# Shaping a minibinder against an anti-sigma regulatory factor

The surface this binder covers is mostly helical, edged by loops and a little strand, and it mixes hydrophobic side chains with charged ones. It belongs to an anti-sigma regulatory factor (Ser/Thr protein kinase) from Allonocardiopsis opalescens, and the sequence may be a single domain of that protein.

Target: MSNLALRNSDRLRHEADAAATFRGTIAAVPDARRWTRRMLAHAGVPADVADTALLLVSELAANAVRHTRSGEPGGRFRLRVRCAAGAVRVECDDQGGRDGARPRYTMSAPDAVGGRGLALVARLSAAYGHRTAPSGGTAHVELRWPAPSRT

Starting binder, 93 residues: MVRFLKKLSKKEREEFVEEILESIDEEVIELLDKMMSKKNVDEKLFKQFRKLLSAYDDFVAELKASPGGSGKKLKRKQRAYRKAKKELEKRLR

Co-folded model of the target and the binder:
Amino acid sequence: MSNLALRNSDRLRHEADAAATFRGTIAAVPDARRWTRRMLAHAGVPADVADTALLLVSELAANAVRHTRSGEPGGRFRLRVRCAAGAVRVECDDQGGRDGARPRYTMSAPDAVGGRGLALVARLSAAYGHRTAPSGGTAHVELRWPAPSRT
Amino acid sequence: MVRFLKKLSKKEREEFVEEILESIDEEVIELLDKMMSKKNVDEKLFKQFRKLLSAYDDFVAELKASPGGSGKKLKRKQRAYRKAKKELEKRLR
Repeated sequence: MSNLALRNSDRLRHEADAAATFRGTIAAVPDARRWTRRMLAHAGVPADVADTALLLVSELAANAVRHTRSGEPGGRFRLRVRCAAGAVRVECDDQGGRDGARPRYTMSAPDAVGGRGLALVARLSAAYGHRTAPSGGTAHVELRWPAPSRT
Repeated sequence: MVRFLKKLSKKEREEFVEEILESIDEEVIELLDKMMSKKNVDEKLFKQFRKLLSAYDDFVAELKASPGGSGKKLKRKQRAYRKAKKELEKRLR
């Protein structure tokens, strides 16, 4: 009986899935990084991967604040972190742009000549994406890392 | 700025500190944008930016914990942030 309960707890810890909402201000970006650091550390994400994720989270959150209604008075953004073996995905939900506004920046924009964030992402086996819906958008990053050799 | 904060109510100090942090935070985010737009980002530049973010987070945490804005610990954190920022700016020139 007790062994089965412990195994269920261990499975839940290995399938980490967490979310938090933050005020839509640049001053909240450090708080978002601290929260993300804790979630990644709890899930056992390697330190260099976690450091990369924190840089990307800073960009995701800043973009939400600067380029969407999340940055208006009372606005908010939400981070969602999902970890699995050898992979982590962070999503940033925003409140979307104004009607008639030009399309918002995406982190994976293929047109950018200075797309050095994309070059960094490719080097670190990462991917960006952004989805837009009438009620808001979601930007995401995924990071992967190889498992250590068993031999 | 420290003496100015002591003349405000607790609520007013917190609001003023948040406005100041937003200005400083914008500088950090602009540096991140500049790094992300470079054609080549080597591991040394990447490590320098992580050092800046750590120093910035420490300074922000200390500023929020001590809204009166006094003390040697806050000044140390501020100097560490400024030093890391200058070092990164030299690399991004």

All structures here are models, and every effect on binding is computed from them rather than measured. The starting binder has no reliably modelled pose. Each mutant is built on, and compared with, the best design so far, called the incumbent. Changes always refer to binder residues.

## K64R

Q: Is K64R predicted to be harmful or helpful to the complex?

A: Neither; it is roughly neutral, and the starting design stays. Lysine and arginine both put a positive charge on helix 3. Neither gives a dependable pose, so there are no contacts to compare.

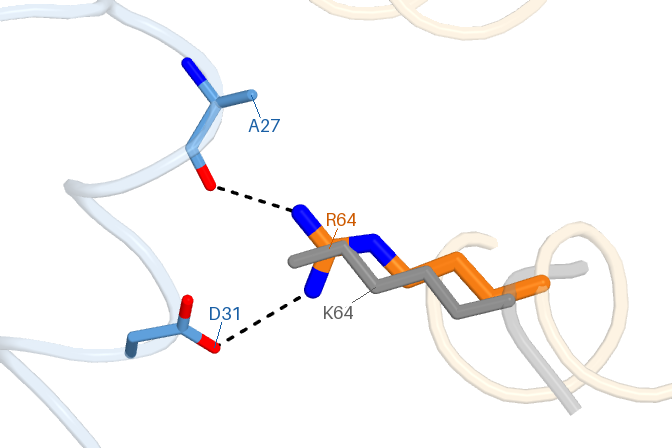
K64R near target A27 and D31, with the old side chain gray, the new one orange and target residues blue. Each close-up shows one of several predicted models, with close polar atoms joined by dashes; the text goes by what most predictions agree on, which may be fewer bonds.

## D25E

Q: Is the D25E mutant predicted to strengthen or weaken binding?

A: To strengthen it greatly, and it becomes the incumbent. A definite pose appears, with E25 on helix 2 lying against target I26, V29 and P30 and forming a salt bridge with target R33. Glutamate's extra methylene may let it fit where aspartate cannot, though the contacts do not show which interaction matters.

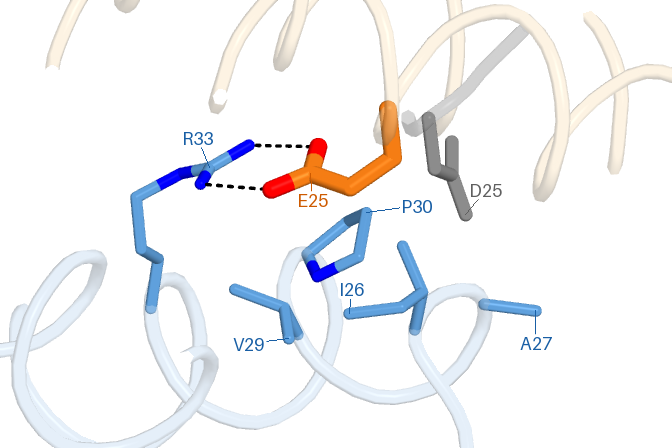
D25E with target I26, A27, V29, P30 and R33.

## E18Y and N40Y

Q: If E18Y and N40Y were made, would the predicted binder be stronger or weaker?

A: Neither; it is comparable, so the incumbent stands. On helix 2, Y18 keeps the packing on target A27 but gives up E18's salt bridge to target R23. Loop residue 40, previously without a lasting contact, grazes target R116, while binder V41 loses its backbone hydrogen bond to target R123. Either these losses are minor or the tyrosines offset them.

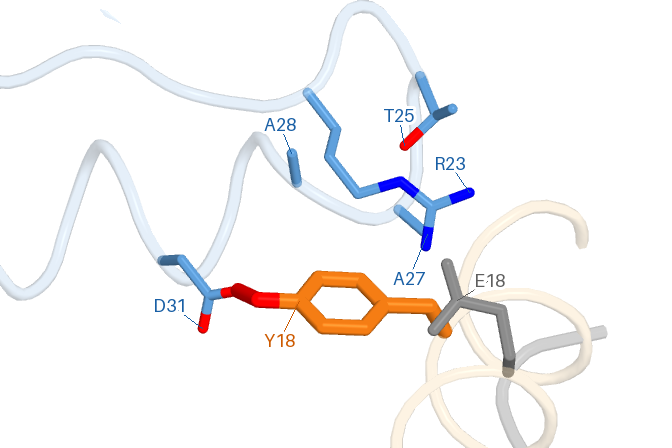
E18Y with target R23, T25, A27, A28 and D31.

## E43K

Q: Where does E43K stand against the incumbent in predicted binding?

A: Behind it, and the change is dropped. E43 on helix 3 lightly touches target R123, whereas lysine makes no stable contact. Placing a positive charge near that arginine probably costs more than is gained from a new salt bridge between binder R50 and target D51.

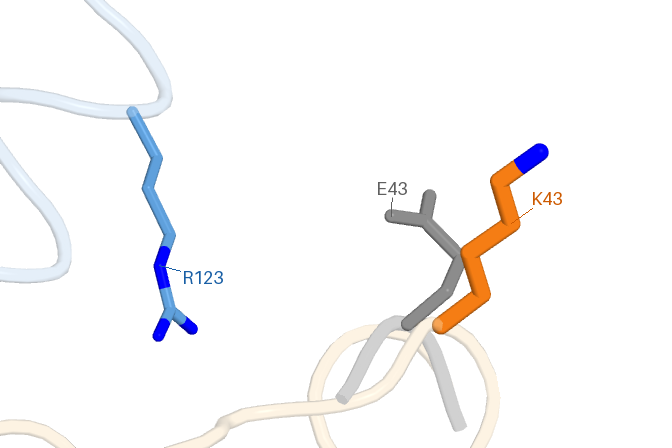
E43K beside target R123.

## E26I and D33Q

Q: What consequence do E26I and D33Q have for modelled binding?

A: It becomes weaker, so neither is kept. Both lie on helix 2, where residue 26 rests on target I26 before and after. Q33 relieves D33's like-charge approach to target E59 but sacrifices its salt bridge to target R66, merely brushing both. Binder I29 also leaves target R66, and binder L32 leaves target L55. The lost bridge is a plausible cause, though E26I may share the blame.

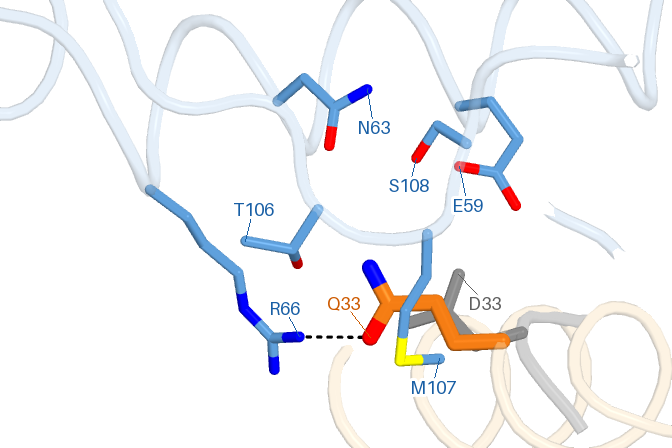
D33Q with target E59, N63, R66, T106 and M107.

## K38D

Q: Would you expect K38D to help the binder engage the target?

A: No, predicted engagement seems unaffected, and the incumbent remains. Loop residue K38 only skims target R116. Aspartate could in principle attract that arginine, but it makes no lasting contact, which suggests the position is peripheral.

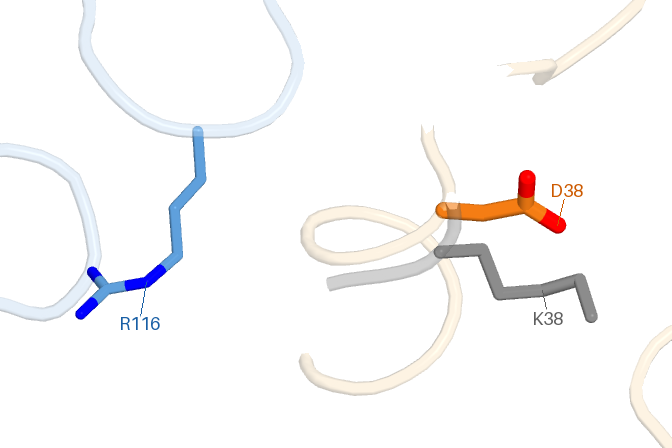
K38D near target R116.

## L21I and M36F

Q: Are L21I and M36F together predicted to harm or help the complex?

A: They help, and this mutant takes over as incumbent. On helix 2, I21 settles against target P30, where leucine had no consistent partner. M36 lay on target M107, while F36 reaches target L56, E59 and L120. A broad aromatic ring suits such a leucine-rich patch, but the gain cannot be divided between the changes.

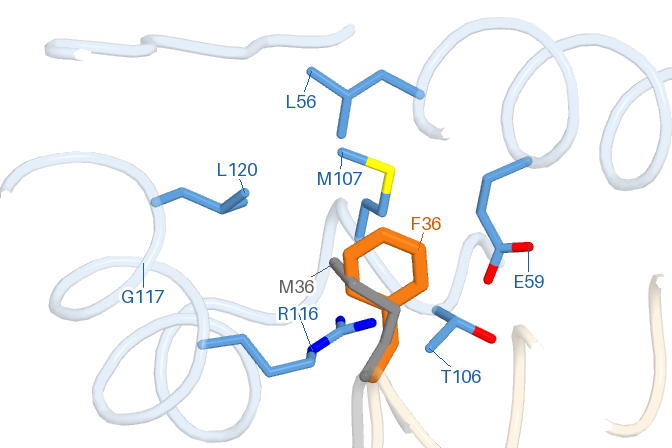
M36F with target L56, E59, M107, G117 and L120.

## I21G

Q: Is I21G predicted to strengthen or weaken binding?

A: To weaken it severely, so I21 stays. Glycine has no side chain to rest on target P30, and the salt bridge from binder E18 to target R23 also disappears. Glycine favors helices poorly, so it may loosen this stretch of helix 2 as well as removing packing.

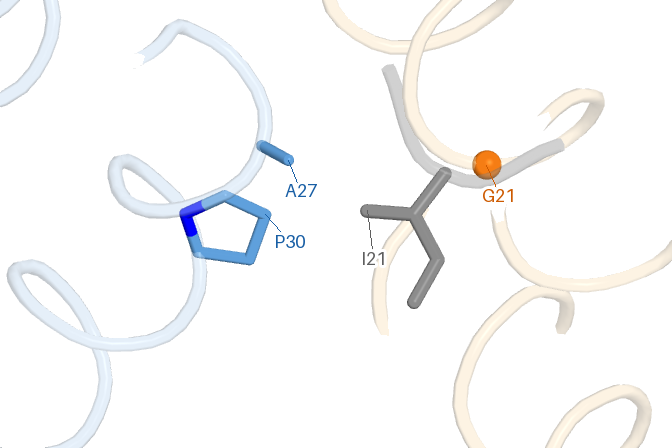
I21G with target A27 and P30.

## E18S and L53W

Q: With E18S and L53W, would you call the predicted binder stronger or weaker?

A: Weaker, and the pair is discarded. S18 loses the salt bridge to target R23 and scarcely reaches target A27. On helix 3, L53 sits against target R33, L54 and L55; tryptophan retains R33 and L55 but misses L54. Binder R50 trades packing on target L55 for a salt bridge with target D51. The large ring may fit poorly, but its effect is not separated from the serine's.

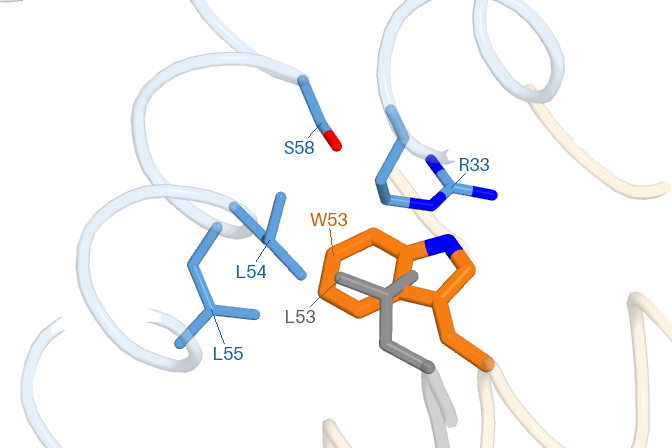
L53W with target R33, L54, L55 and S58.

## L32F and F36N

Q: Where does the mutant with L32F and F36N stand in predicted binding?

A: Behind the incumbent, which is retained. On helix 2, F32 keeps leucine's contacts with target L55 and E59 and adds target L118. N36 also meets L118, but abandons target L56, E59 and L120. A small polar amide is probably a poor substitute for the ring on that patch, although L32F is not tested alone.

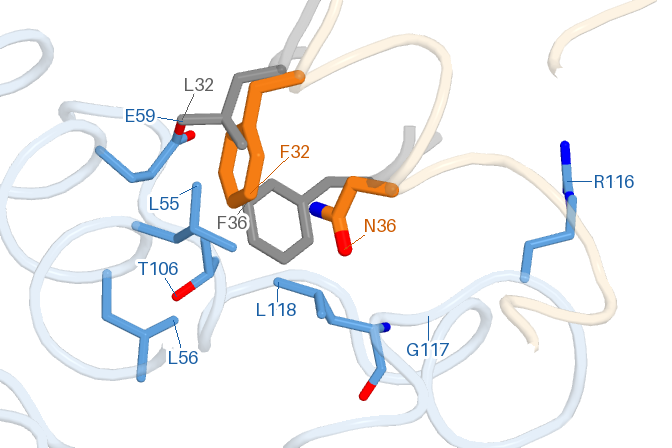
F36N and L32F with target L55, L56, E59, G117 and L118.

## I29F

Q: What does I29F do to modelled binding?

A: It weakens it, so I29 remains. Isoleucine, on helix 2, packs against target I26 and A62; phenylalanine shifts to target S58, A62 and R66. Elsewhere, binder E26 and R50 gain salt bridges to target R66 and D51, and binder V60 meets target P30. However, E26 leaves target I26, and binder F36 leaves target L56 and E59. The bulkier ring seems to disturb packing along the helix.

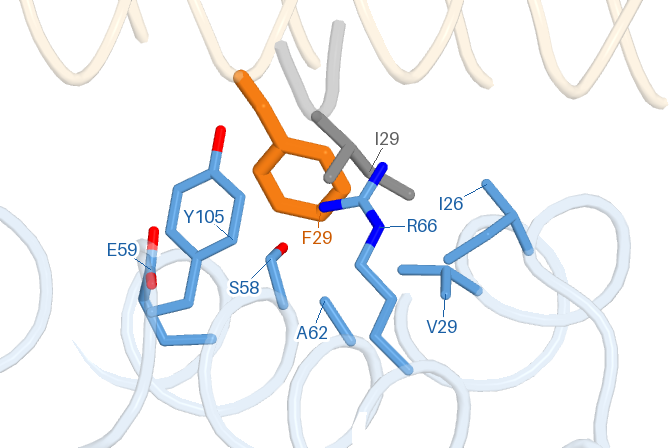
I29F with target I26, V29, S58, A62 and R66.

## K64L

Q: Would you expect K64L to help the binder engage the target?

A: No, it should hinder engagement badly, and it is rejected. In the incumbent, K64 on helix 3 forms a salt bridge with target D31. Leucine cannot pair with a carboxylate, and the model no longer settles on a pose, suggesting that this charge helps locate the binder.

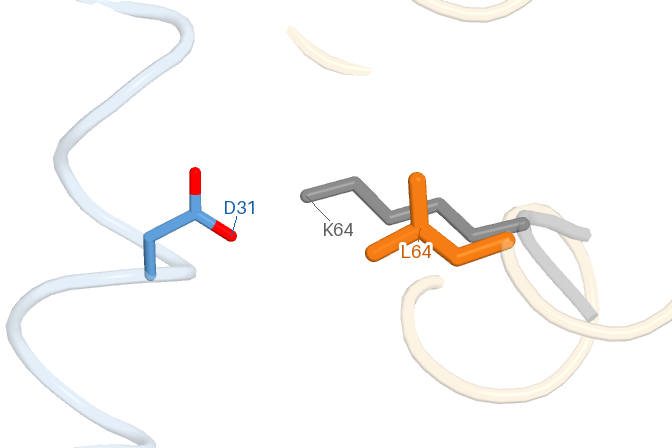
K64L beside target D31, with the mutant laid onto the earlier design's pose.

## F36T and L53I

Q: Are F36T and L53I predicted to be harmful or helpful?

A: Harmful, so the incumbent holds. T36 keeps target L120 but loses target L56 and E59. I53 keeps target R33 but loses target L54 and L55, and binder R50 also comes off L55. Both new side chains branch close to the backbone and probably reach the target's leucines less well; either could account for the decline.

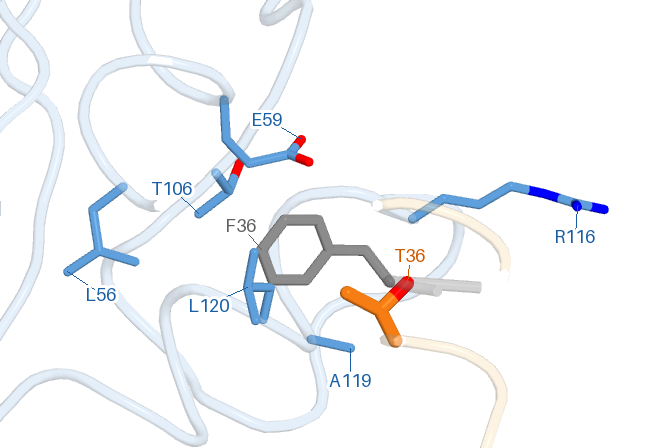
F36T with target L56, E59, R116, A119 and L120.

## L53A

Q: Is L53A predicted to strengthen or weaken binding?

A: To weaken it sharply, and L53 is kept. Alanine's methyl group is too short to replace leucine against target R33, L54 and L55, and no reliable pose survives. This lone change points to L53 as a hydrophobic anchor, consistent with the paired mutants carrying tryptophan or isoleucine there.

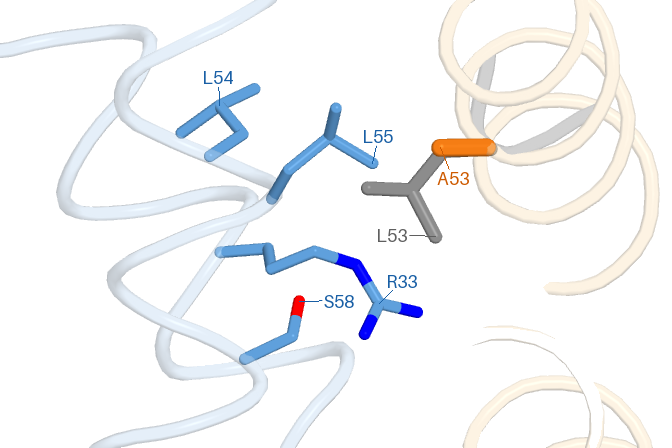
L53A with target R33, L54, L55 and S58, the mutant laid onto the earlier design's pose.

## E25S

Q: If E25S were made, would the predicted binder be stronger or weaker?

A: Much stronger, making it the new incumbent. Serine keeps only target I26, giving up target V29, P30 and the salt bridge to target R33. Further along, binder M35 gains target L55 and L120, and binder F36 gains L55. On helix 3, F46 leaves L120, while F49 and R50 leave L55.

A small, neutral residue may let helix 2 seat better on the target's leucines. Size alone is no explanation, since the short but charged aspartate gave no dependable pose in the starting design.

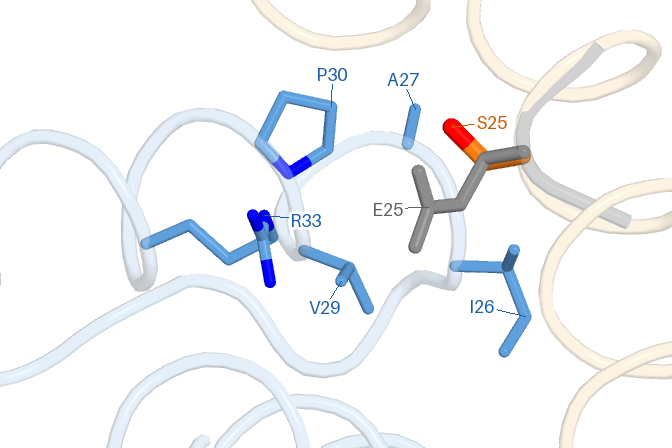
E25S with target I26, A27, V29, P30 and R33.

## A61E

Q: Where does A61E stand in predicted binding?

A: Level with the incumbent, so it is not adopted. A61 on helix 3 has no regular partner, while glutamate forms a salt bridge with target R34. Meanwhile binder E18 slips off target A27, and binder K39 off target R116. These losses may cancel the gain, or an exposed bridge may simply be worth little.

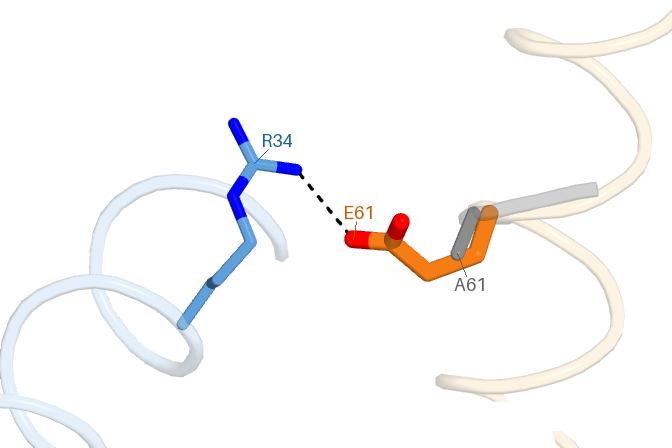
A61E beside target R34.

## I29L and F46I

Q: What consequence do I29L and F46I have for modelled binding?

A: Essentially none, and the incumbent stays. Residue 29 keeps target A62, exchanges target S58 for I26 and V29, and adds a backbone hydrogen bond to target R66. On helix 3, F46 packs against target T52, L55 and L124, whereas isoleucine only grazes target L55, L120, R123 and L124.

The salt bridge to target R66 passes from binder D33 to E26. Binder L32 gains target S58 and E59, while binder F36 and K39 lose target M107 and R116, respectively. Gains around helix 2 may be masking a cost at position 46.

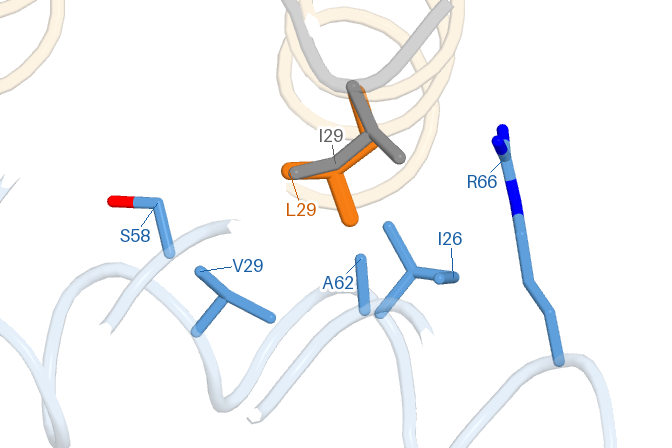
I29L with target I26, V29, S58, A62 and R66.

## A61M

Q: Would you expect A61M to help the binder engage the target?

A: No, it should hinder engagement greatly, and it is set aside. Neither alanine nor methionine holds a target contact, yet the pose moves, with binder K39 leaving target R116 and binder F46 leaving target T52. The contacts do not explain why, and glutamate's tolerance here argues against length alone.

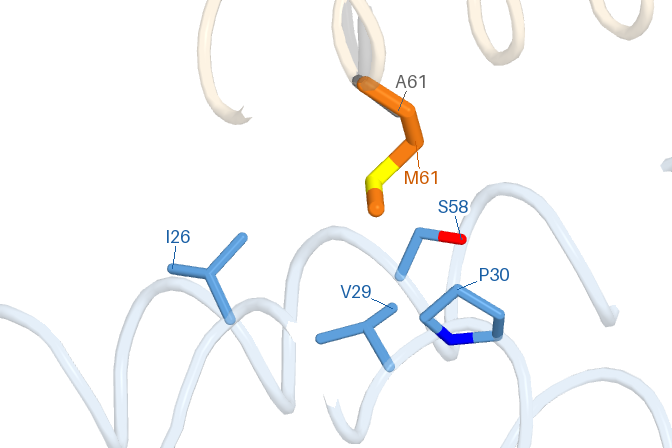
A61M with target I26, V29, P30 and S58, the old binder laid onto the new pose.

## What this target wants from a binder

The best design carries L21I, D25S and M36F. It has a confidently modelled interface and far better predicted binding than the start.

Final binder: MVRFLKKLSKKEREEFVEEIIESISEEVIELLDKMFSKKNVDEKLFKQFRKLLSAYDDFVAELKASPGGSGKKLKRKQRAYRKAKKELEKRLR

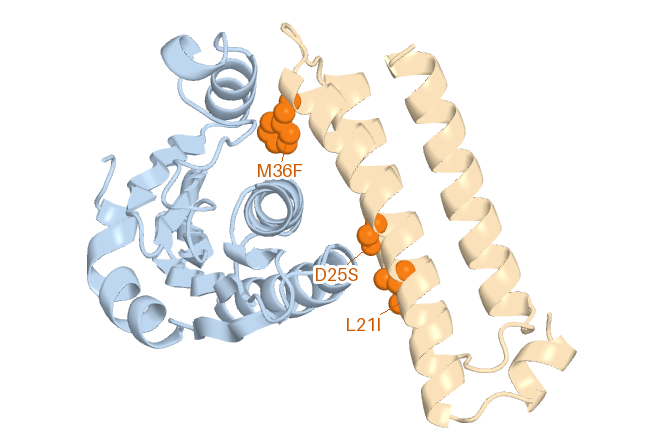
The final complex, with the target pale blue, the binder pale orange and side chains that differ from the start as orange spheres.

The predictions favor a hydrophobic core spread over binder helices 2 and 3. Binder L32, M35, F36, F46 and L53 gather around target L55, with F36 extending to target L56, M107 and L120. Leucine at 53 and isoleucine at 21, which ends up against target A27, are each supported by a single change. Phenylalanine at 36 is favored too, though only paired changes test it. Position 29 suits a medium aliphatic side chain near target A62, and position 25 does best with small, neutral serine beside target I26.

Around that core, the models favor complementary charges, most clearly binder K64 facing target D31 and binder E43 facing target R123. Binder E18, D33, R50 and D57 also pair with target R23, R66, D51 and R33/R37, respectively, but their individual worth is not established.

The predictions argue against glycine at 21, aspartate at 25, phenylalanine at 29, lysine at 43, alanine at 53, methionine at 61 and leucine at 64, and less directly against small polar residues at 36. They also discourage adding salt bridges at the expense of hydrophobic packing.